User: The target is a Campylobacter toxin of the type II toxin-antitoxin RelE/ParE family: MRKITYNSRFESEILGIVEFIARRDGFARAEKLYNEIYAKIAKIPYMPFAYRLDPMANDKNTRDLIYKGFVVPFYISSDKIEILGIYKANLWSGGQNYDMP

The starting nanobody, numbered sequentially along its chain, is: EVKLVESGGGLVQPGGSLRLSCAASGSISRIGPMGWYRQTPGKQRDLVADITSKGDTIYGDSVKGRFTISRDNTKNTVYLQMNSLKPEDTAVYYCYGFFLYSGGYWGQGTQVTVSS

The two are predicted to dock like this:
């Protein structure tokens, strides 16, 4: 199976999400969400091409894991899965901000 | 594996001060938020204070203005300075911390008793 690597962008973004949720909803909720996302990422190498194509990427090897409104783009190479980042999709409610541009 | 160890609890008179410490040891990855909750018998744990990796802080309403959270990332340690202590601050104080790729951890707790 391909090995998972994490881009530094993902590391900064997931930490920001954890800190945002901990401030808003408490540490237990932030930890639970992190553990759920990490468990989903760990399953990517089983069937990496079953995930949807990333609509912002112009190639067939960039796919998205989607969970609870979070989008985790990743790149499939011959020997690795590179986790590129994480962001919250569909943030149409005003006032909810995390490390999104 | 990360282990969190609290220290600094004890018995103090009303109006007194204590400083709690919580040191993380083990396989320390990138440190996220750390903080303190407290629990009295028969109640759920209540937020006391939280500090982010960037130093942003949040306090529970009952302790704001009296307690100060700080961290020393070179020692993987979070501190809680507790001033103007009241009998209602009597509780077990639990440290928690989040460590990237390792997850969240809780300490065993330290008793703080504010009594004449």
């Amino acid at each position: 199976m391909r090995k998972i690597t994490y881009n530094s962008r993902f590391e900064s973004e997931i930490l920001g999400i954890v800190e945002f949720i901990a401030r808003r909803d408490g540490f237990a909720r932030a930890e639970k969400l992190y553990n759920e996302i990490y468990a989903k990422i760990a399953k990517i190498p089983y069937m990496p091409f079953a995930y949807r194509l990333d609509p912002m990427a112009n190639d067939k090897n960039t796919r998205d894991l989607i969970y609870k409104g979070f989008v985790v783009p990743f790149y499939i190479s011959s020997d690795k899965i590179e986790i590129l980042g994480i962001y919250k999709a569909n943030l149409w409610s005003g006032g909810q901000n995390y490390d999104m541009p | 594996e990360v282990k969190l160890v609290e220290s600094g609890g004890g018995l103090v008179q009303p109006g007194g001060s204590l400083r709690l410490s919580c040191a993380a040891s083990g396989s320390i990855s990138r440190i996220g938020p750390m903080g303190w909750y407290r629990q009295t018998p028969g109640k759920q744990r209540d937020l006391v204070a939280d500090i982010t990796s960037k130093g942003d802080t949040i306090y529970g309403d009952s302790v704001k203005g009296r307690f100060t959270i700080s961290r020393d990332n070179t020692k993987n340690t979070v501190y809680l300075q507790m001033n103007s202590l009241k009998p209602e601050d009597t509780a077990v104080y639990y440290c928690y911390g989040f460590f990237l790729y390792s997850g969240g951890y809780w300490g065993q707790g330290t008793q703080v008793t504010v009594s004449s």

Where do they meet?

Expert: On a mostly helical face of the target, where hydrophobic L15, V18, F27 and Y34 lie among charged E11, E19, R23 and E31. The binder uses all three CDRs, plus framework Y37 and W106. Every structure and binding effect here comes from evaluating computed models, not from measurement.

User: After G97A in CDR3, does binding go down?

Expert: No, predicted binding goes up, and this variant becomes the template, the design that further substitutions build on. Alanine only grazes target F27, as glycine did, but binder L100 gains contact with target L15. The methyl group may steady the base of the loop.

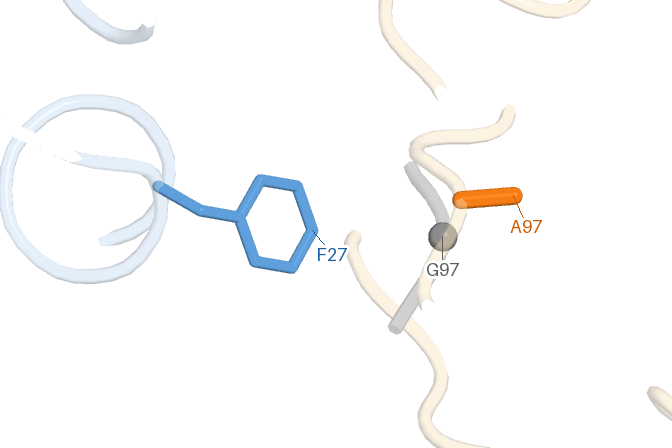
G97A beside target F27, with the old side chain gray, the new one orange and target residues blue. In every panel, a dashed line is a polar contact in that particular model; the text counts only contacts that most of the models share.

User: Would R30F with I58Y outcompete the template?

Expert: No, it is predicted to lose. In CDR1, F30 keeps the arginine's contact with target L15 but cannot replace its hydrogen bond to target S12. In CDR2, Y58 lies more fully against target R23, and binder D50 gains a salt bridge there, evidently without compensating.

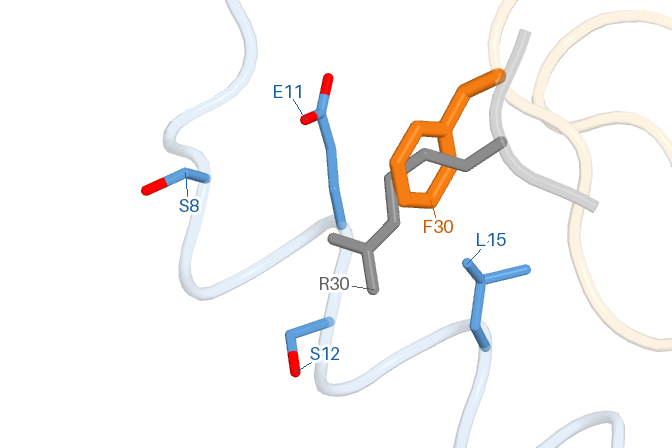
R30F with target S8, E11, S12 and L15.

User: Does G32T with S53Q disrupt association?

Expert: Yes, severely in the prediction, which finds no reliable placement for the binder. G32 lay close to target L15 and E19, while S53 hydrogen-bonded to E19. Either larger residue might crowd that helix.

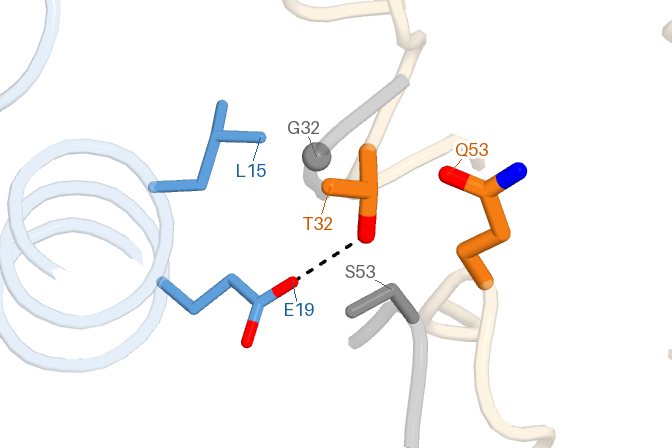
G32T and S53Q with target L15 and E19.

User: Does binding fall with R30F alone?

Expert: Yes, predicted binding falls sharply. The ring moves against target E11, giving up S12 and L15, and binder F98 and L100 also lose L15. Uncovering that hydrophobic residue is a likely cost, which I58Y may have softened earlier.

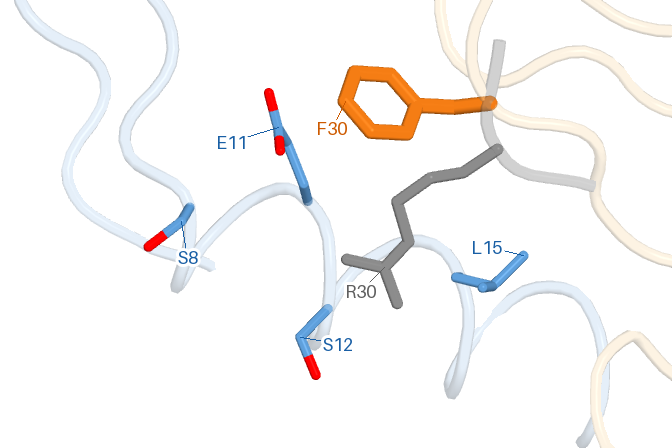
R30F with target S8, E11, S12 and L15.

User: Would P33I in CDR1 beat the template?

Expert: Plausibly not; the predictions are evenly matched, so the template stays. Proline touched target V18, E19 and A22, whereas isoleucine keeps only E19. Binder D50 and D56 gain polar bonds to target R23, but binder Y37 loses its hydrogen bond to the target's F27 backbone. The changes seem to cancel.

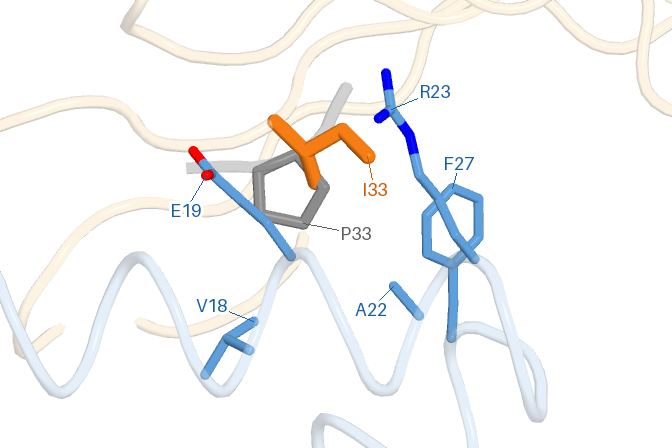
P33I with target V18, E19, A22, R23 and F27.

User: Do S53R, A97F, F98L and L100A together disrupt association?

Expert: Yes, the predicted loss is large, with no convincing complex. Binder F98 spanned target L15, V18, F27 and Y34, and L100 covered E11 and L15. Shrinking both could hollow out the interface, though replacing S53 at target E19 or enlarging A97 could also be responsible.

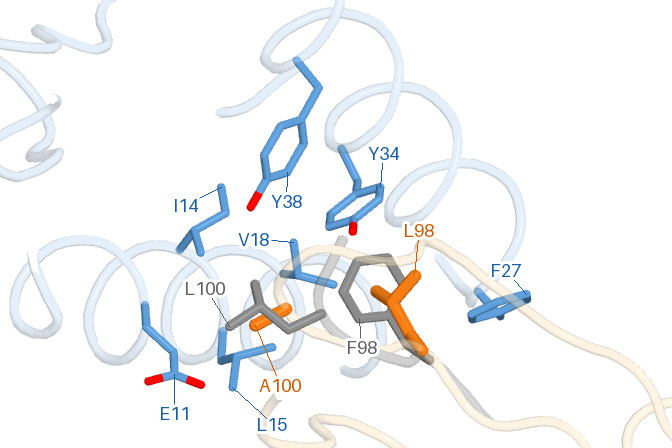
L100A and F98L with target E11, I14, L15, V18, F27, Y34 and Y38.

User: After R30I, P33I, I58N and Y101K, is binding weaker?

Expert: Yes, it is predicted to weaken. Binder Y101 lay against target Y6 and E11 and hydrogen-bonded to E11; lysine retains only the backbone bond to target Y34. I30 loses the bond to target S12, I33 touches only target E19, and N58 stays at the edge of target R23. No single substitution can be blamed.

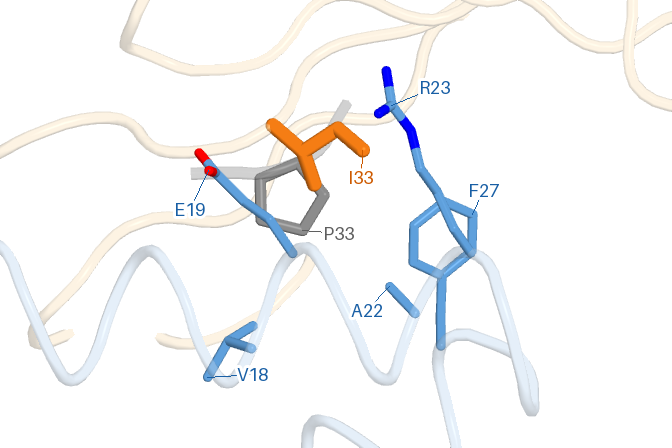
P33I with target V18, E19, A22, R23 and F27.

User: Would A97N outcompete the template?

Expert: No, it is predicted to lose badly. Asparagine makes no lasting target contact, and binder F98 and W106 both come away from target F27, despite gains around R23. A larger, polar residue here may distort the support for those rings.

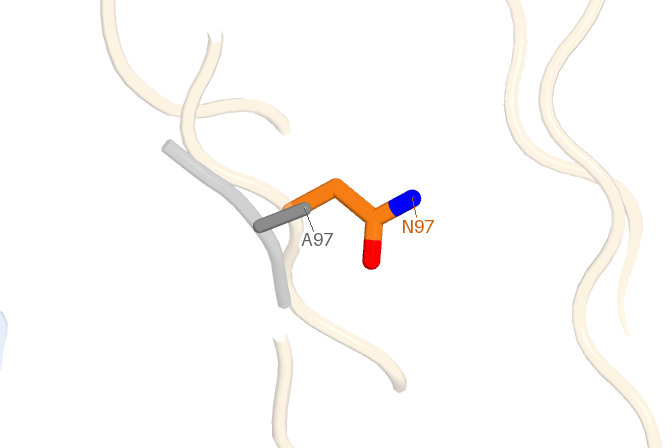
A97N, with no target residue close enough to be drawn.

User: Does P33I with F99V disrupt association?

Expert: No, predicted association improves, and this is the new template. I33 trades target V18 and A22 for F27, keeping E19. Binder W106 gains a hydrogen bond to target E31, while binder R30 and S53 lose theirs. Since P33I alone was neutral, F99V seems to matter, at least in this pairing. Neither residue at 99 holds a target contact, so the effect may come through CDR3's shape.

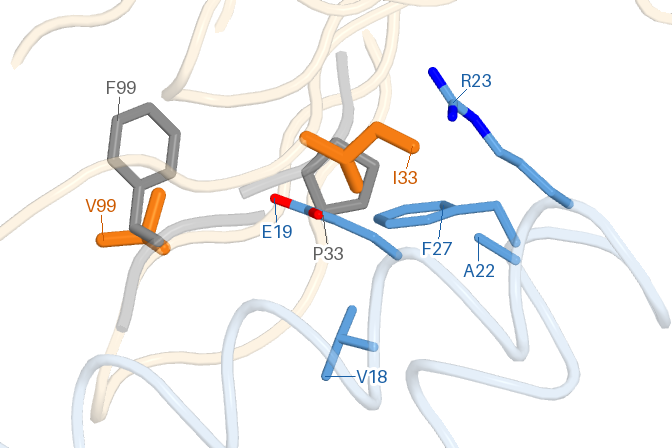
P33I and F99V with target V18, E19, A22, R23 and F27.

User: After G32L and T52D, does binding drop?

Expert: Yes, steeply in the prediction, and the binding mode becomes uncertain. Binder T52 rested against target E19, so aspartate would bring like charges together. Leucine may also be too bulky where glycine skimmed target L15.

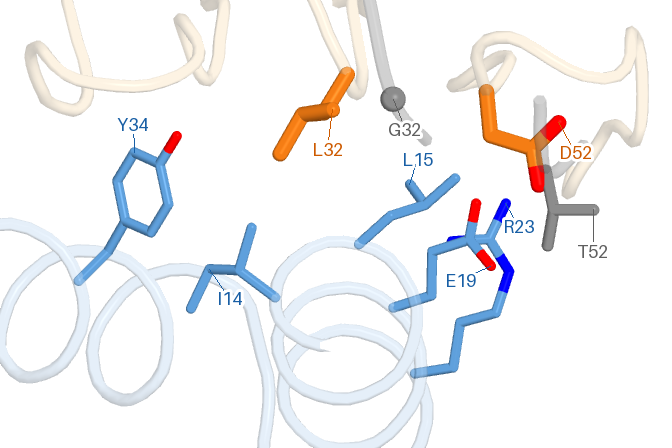
T52D and G32L with target I14, L15, E19, R23 and Y34.

User: Would I58V, Y101H, G103F and G104N together beat the template?

Expert: No, they are expected to do far worse. V58 still meets target R23, but H101 gives up the tyrosine's contacts with target Y6, F10 and E11. F103 finds no stable partner, and N104 only brushes target F27. Binder Y37 and W106 also loosen their hold on F27, so the damage may be shared.

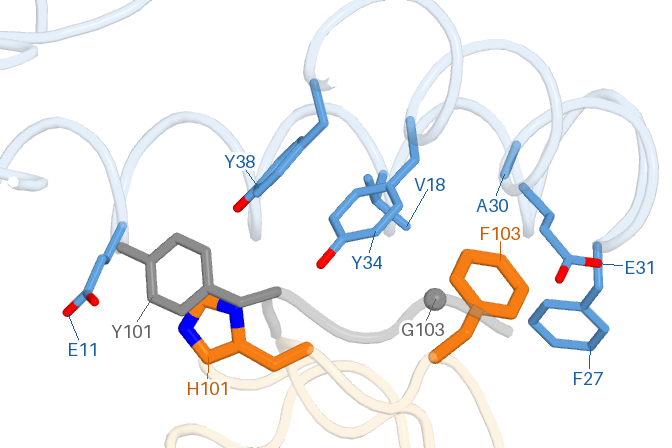
Y101H and G103F with target E11, V18, F27, A30, E31, Y34 and Y38.

User: Do S53D, T57S, A97D and F98L disrupt association?

Expert: Yes, predicted association suffers heavily, leaving no dependable structure to inspect. D53 would put negative charge beside target E19, D97 would add charge near target F27, and L98 removes the central ring. T57 only skirted target R23. Their effects cannot be separated.

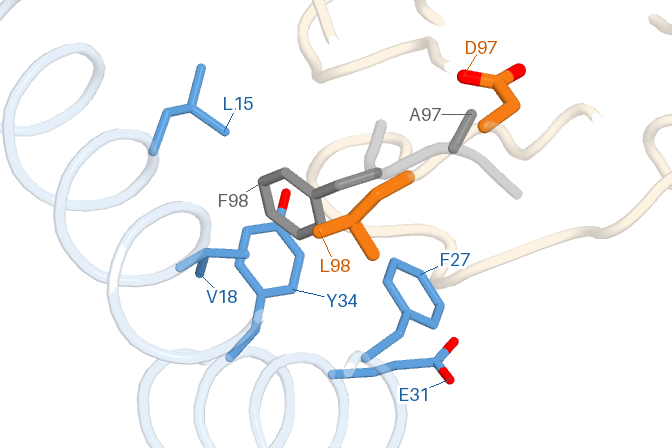
F98L and A97D with target L15, V18, F27, E31 and Y34.

User: Does binding decline with A97L, Y101K, S102T and G104S?

Expert: Yes, the computed decline is large. K101 forms a salt bridge with target E11 but leaves Y6 and F10. S104 gains target F27 and E31 while binder W106 loses both. L97 has no persistent target contact, and T102 stays marginal at target Y34. The new bonds apparently cannot replace the aromatic contacts.

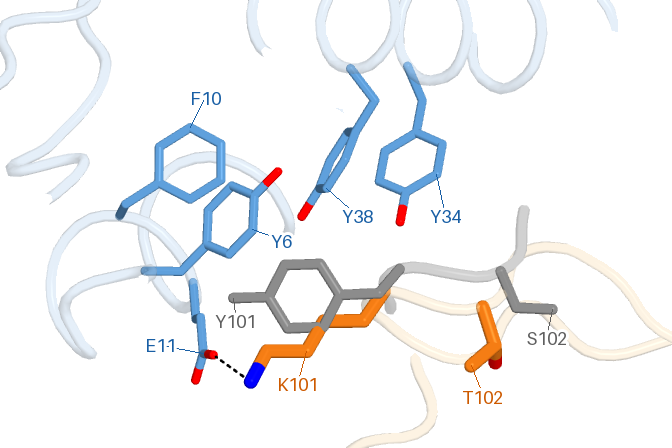
Y101K and S102T with target Y6, F10, E11, Y34 and Y38.

User: Would I33S outcompete the template?

Expert: No, it is predicted to fall far behind, without a trustworthy docked arrangement. Isoleucine reached across target E19 and F27. Serine is probably too small and polar to fill that space.

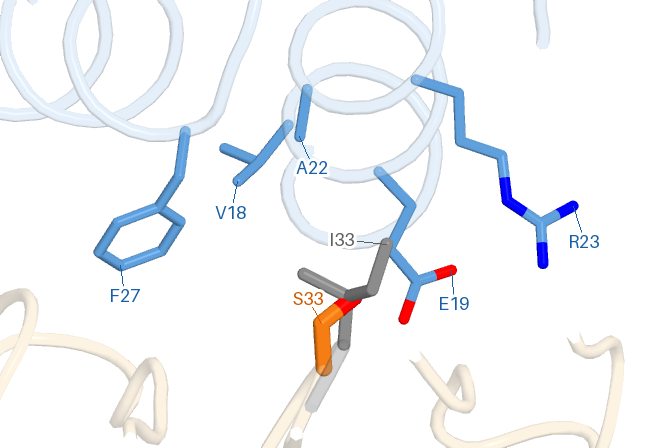
I33S with target V18, E19, A22, R23 and F27.

User: Do R30I, I31V, I58N and Y105H disrupt association?

Expert: No, association is predicted to strengthen, and all four enter the template. As with their predecessors, I30 meets target L15, N58 meets target R23, H105 grazes target F27 and E31, and V31 has no regular partner. The contacts do not explain the gain, and no substitution can take individual credit.

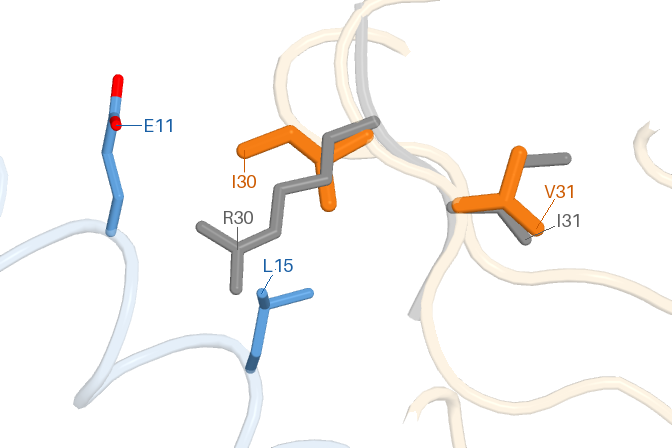
R30I and I31V with target E11 and L15.

User: After I30Y, does binding go down?

Expert: Yes, predicted binding drops a long way. Tyrosine leaves target L15 and only brushes E11. Binder D50 and N58 slip off target R23, and binder Y37 loses its bond to target F27. As with phenylalanine, a rigid ring seems to fit poorly here.

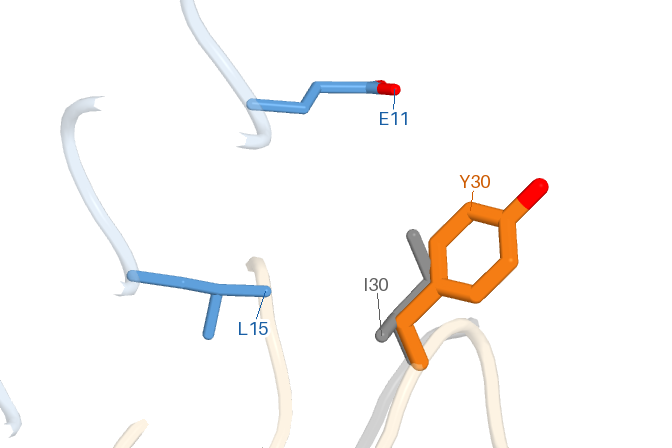
I30Y with target E11 and L15.

User: Would I33H beat the template?

Expert: No, it is expected to lose by a wide margin. Histidine keeps target F27 and hydrogen-bonds to E31, but leaves E19, and the whole binder shifts. Binder Y37 loses F27 altogether, suggesting that the new bond comes at the expense of the overall fit.

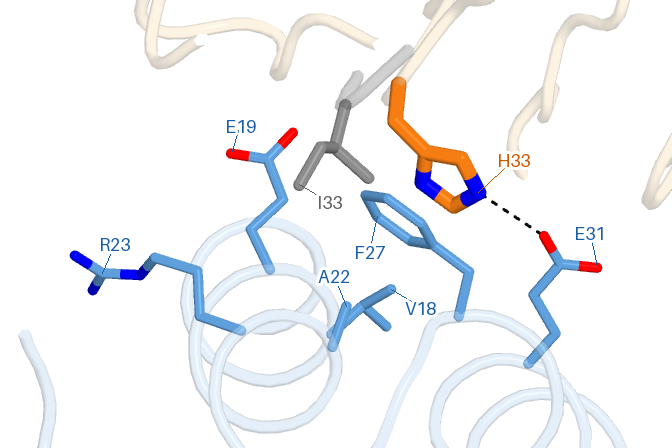
I33H with target V18, E19, A22, R23, F27 and E31.

User: Does Y101K alone disrupt association?

Expert: Yes, strongly, by prediction. Lysine makes a salt bridge with target E11 and keeps the backbone bond to Y34, but abandons target Y6 and Y38. Binder I33 and Y37 also lose interactions with target F27. This spot appears to need the tyrosine's broad ring more than a complementary charge.

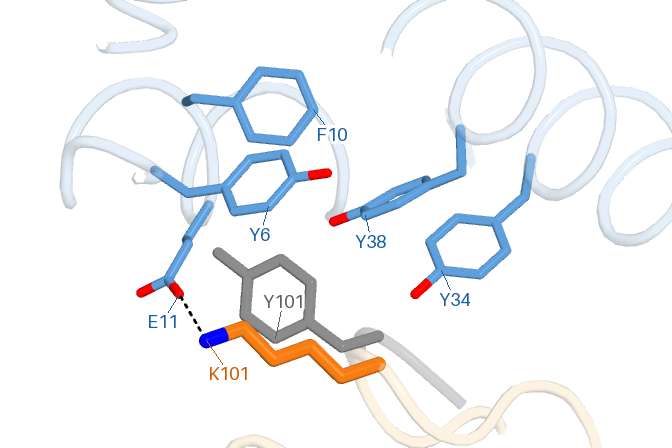
Y101K with target Y6, F10, E11, Y34 and Y38.

User: Which design is best overall?

Expert: The template carrying R30I, I31V, P33I, I58N, G97A, F99V and Y105H. It is predicted to bind far better than the start, with a confidently modelled interface: EVKLVESGGGLVQPGGSLRLSCAASGSISIVGIMGWYRQTPGKQRDLVADITSKGDTNYGDSVKGRFTISRDNTKNTVYLQMNSLKPEDTAVYYCYAFVLYSGGHWGQGTQVTVSS

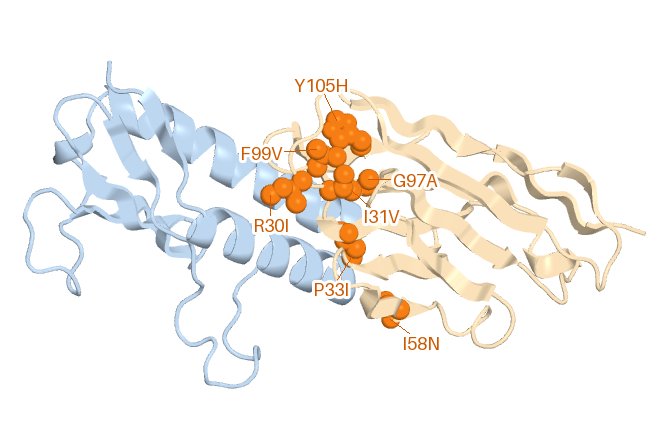
The whole final complex, with the target pale blue, the binder pale orange and side chains that differ from the start as orange spheres.

User: What does this target want from a binder?

Expert: The predictions favor a hydrophobic center, with binder F98 across target L15, V18, F27 and Y34, and binder I33, Y37, Y96 and W106 around target F27. They favor tyrosine at binder 101, covering target Y6 and Y38 while hydrogen-bonding to E11, with binder L100 alongside. At the rim, binder D50 and D56 form salt bridges with target R23, and binder W106 hydrogen-bonds to target E31.

Within the binder, they favor alanine at 97, isoleucine or arginine at 30, and isoleucine or proline at 33, with isoleucine paying off alongside V99. They disfavor aromatic rings at 30, serine or histidine at 33, asparagine at 97 and lysine at 101. Enlarging G32, shrinking F98 and placing acids near target E19 also look risky, though these appear only in combinations. Extra polar bonds repeatedly fail to rescue variants that lose their hold on target F27.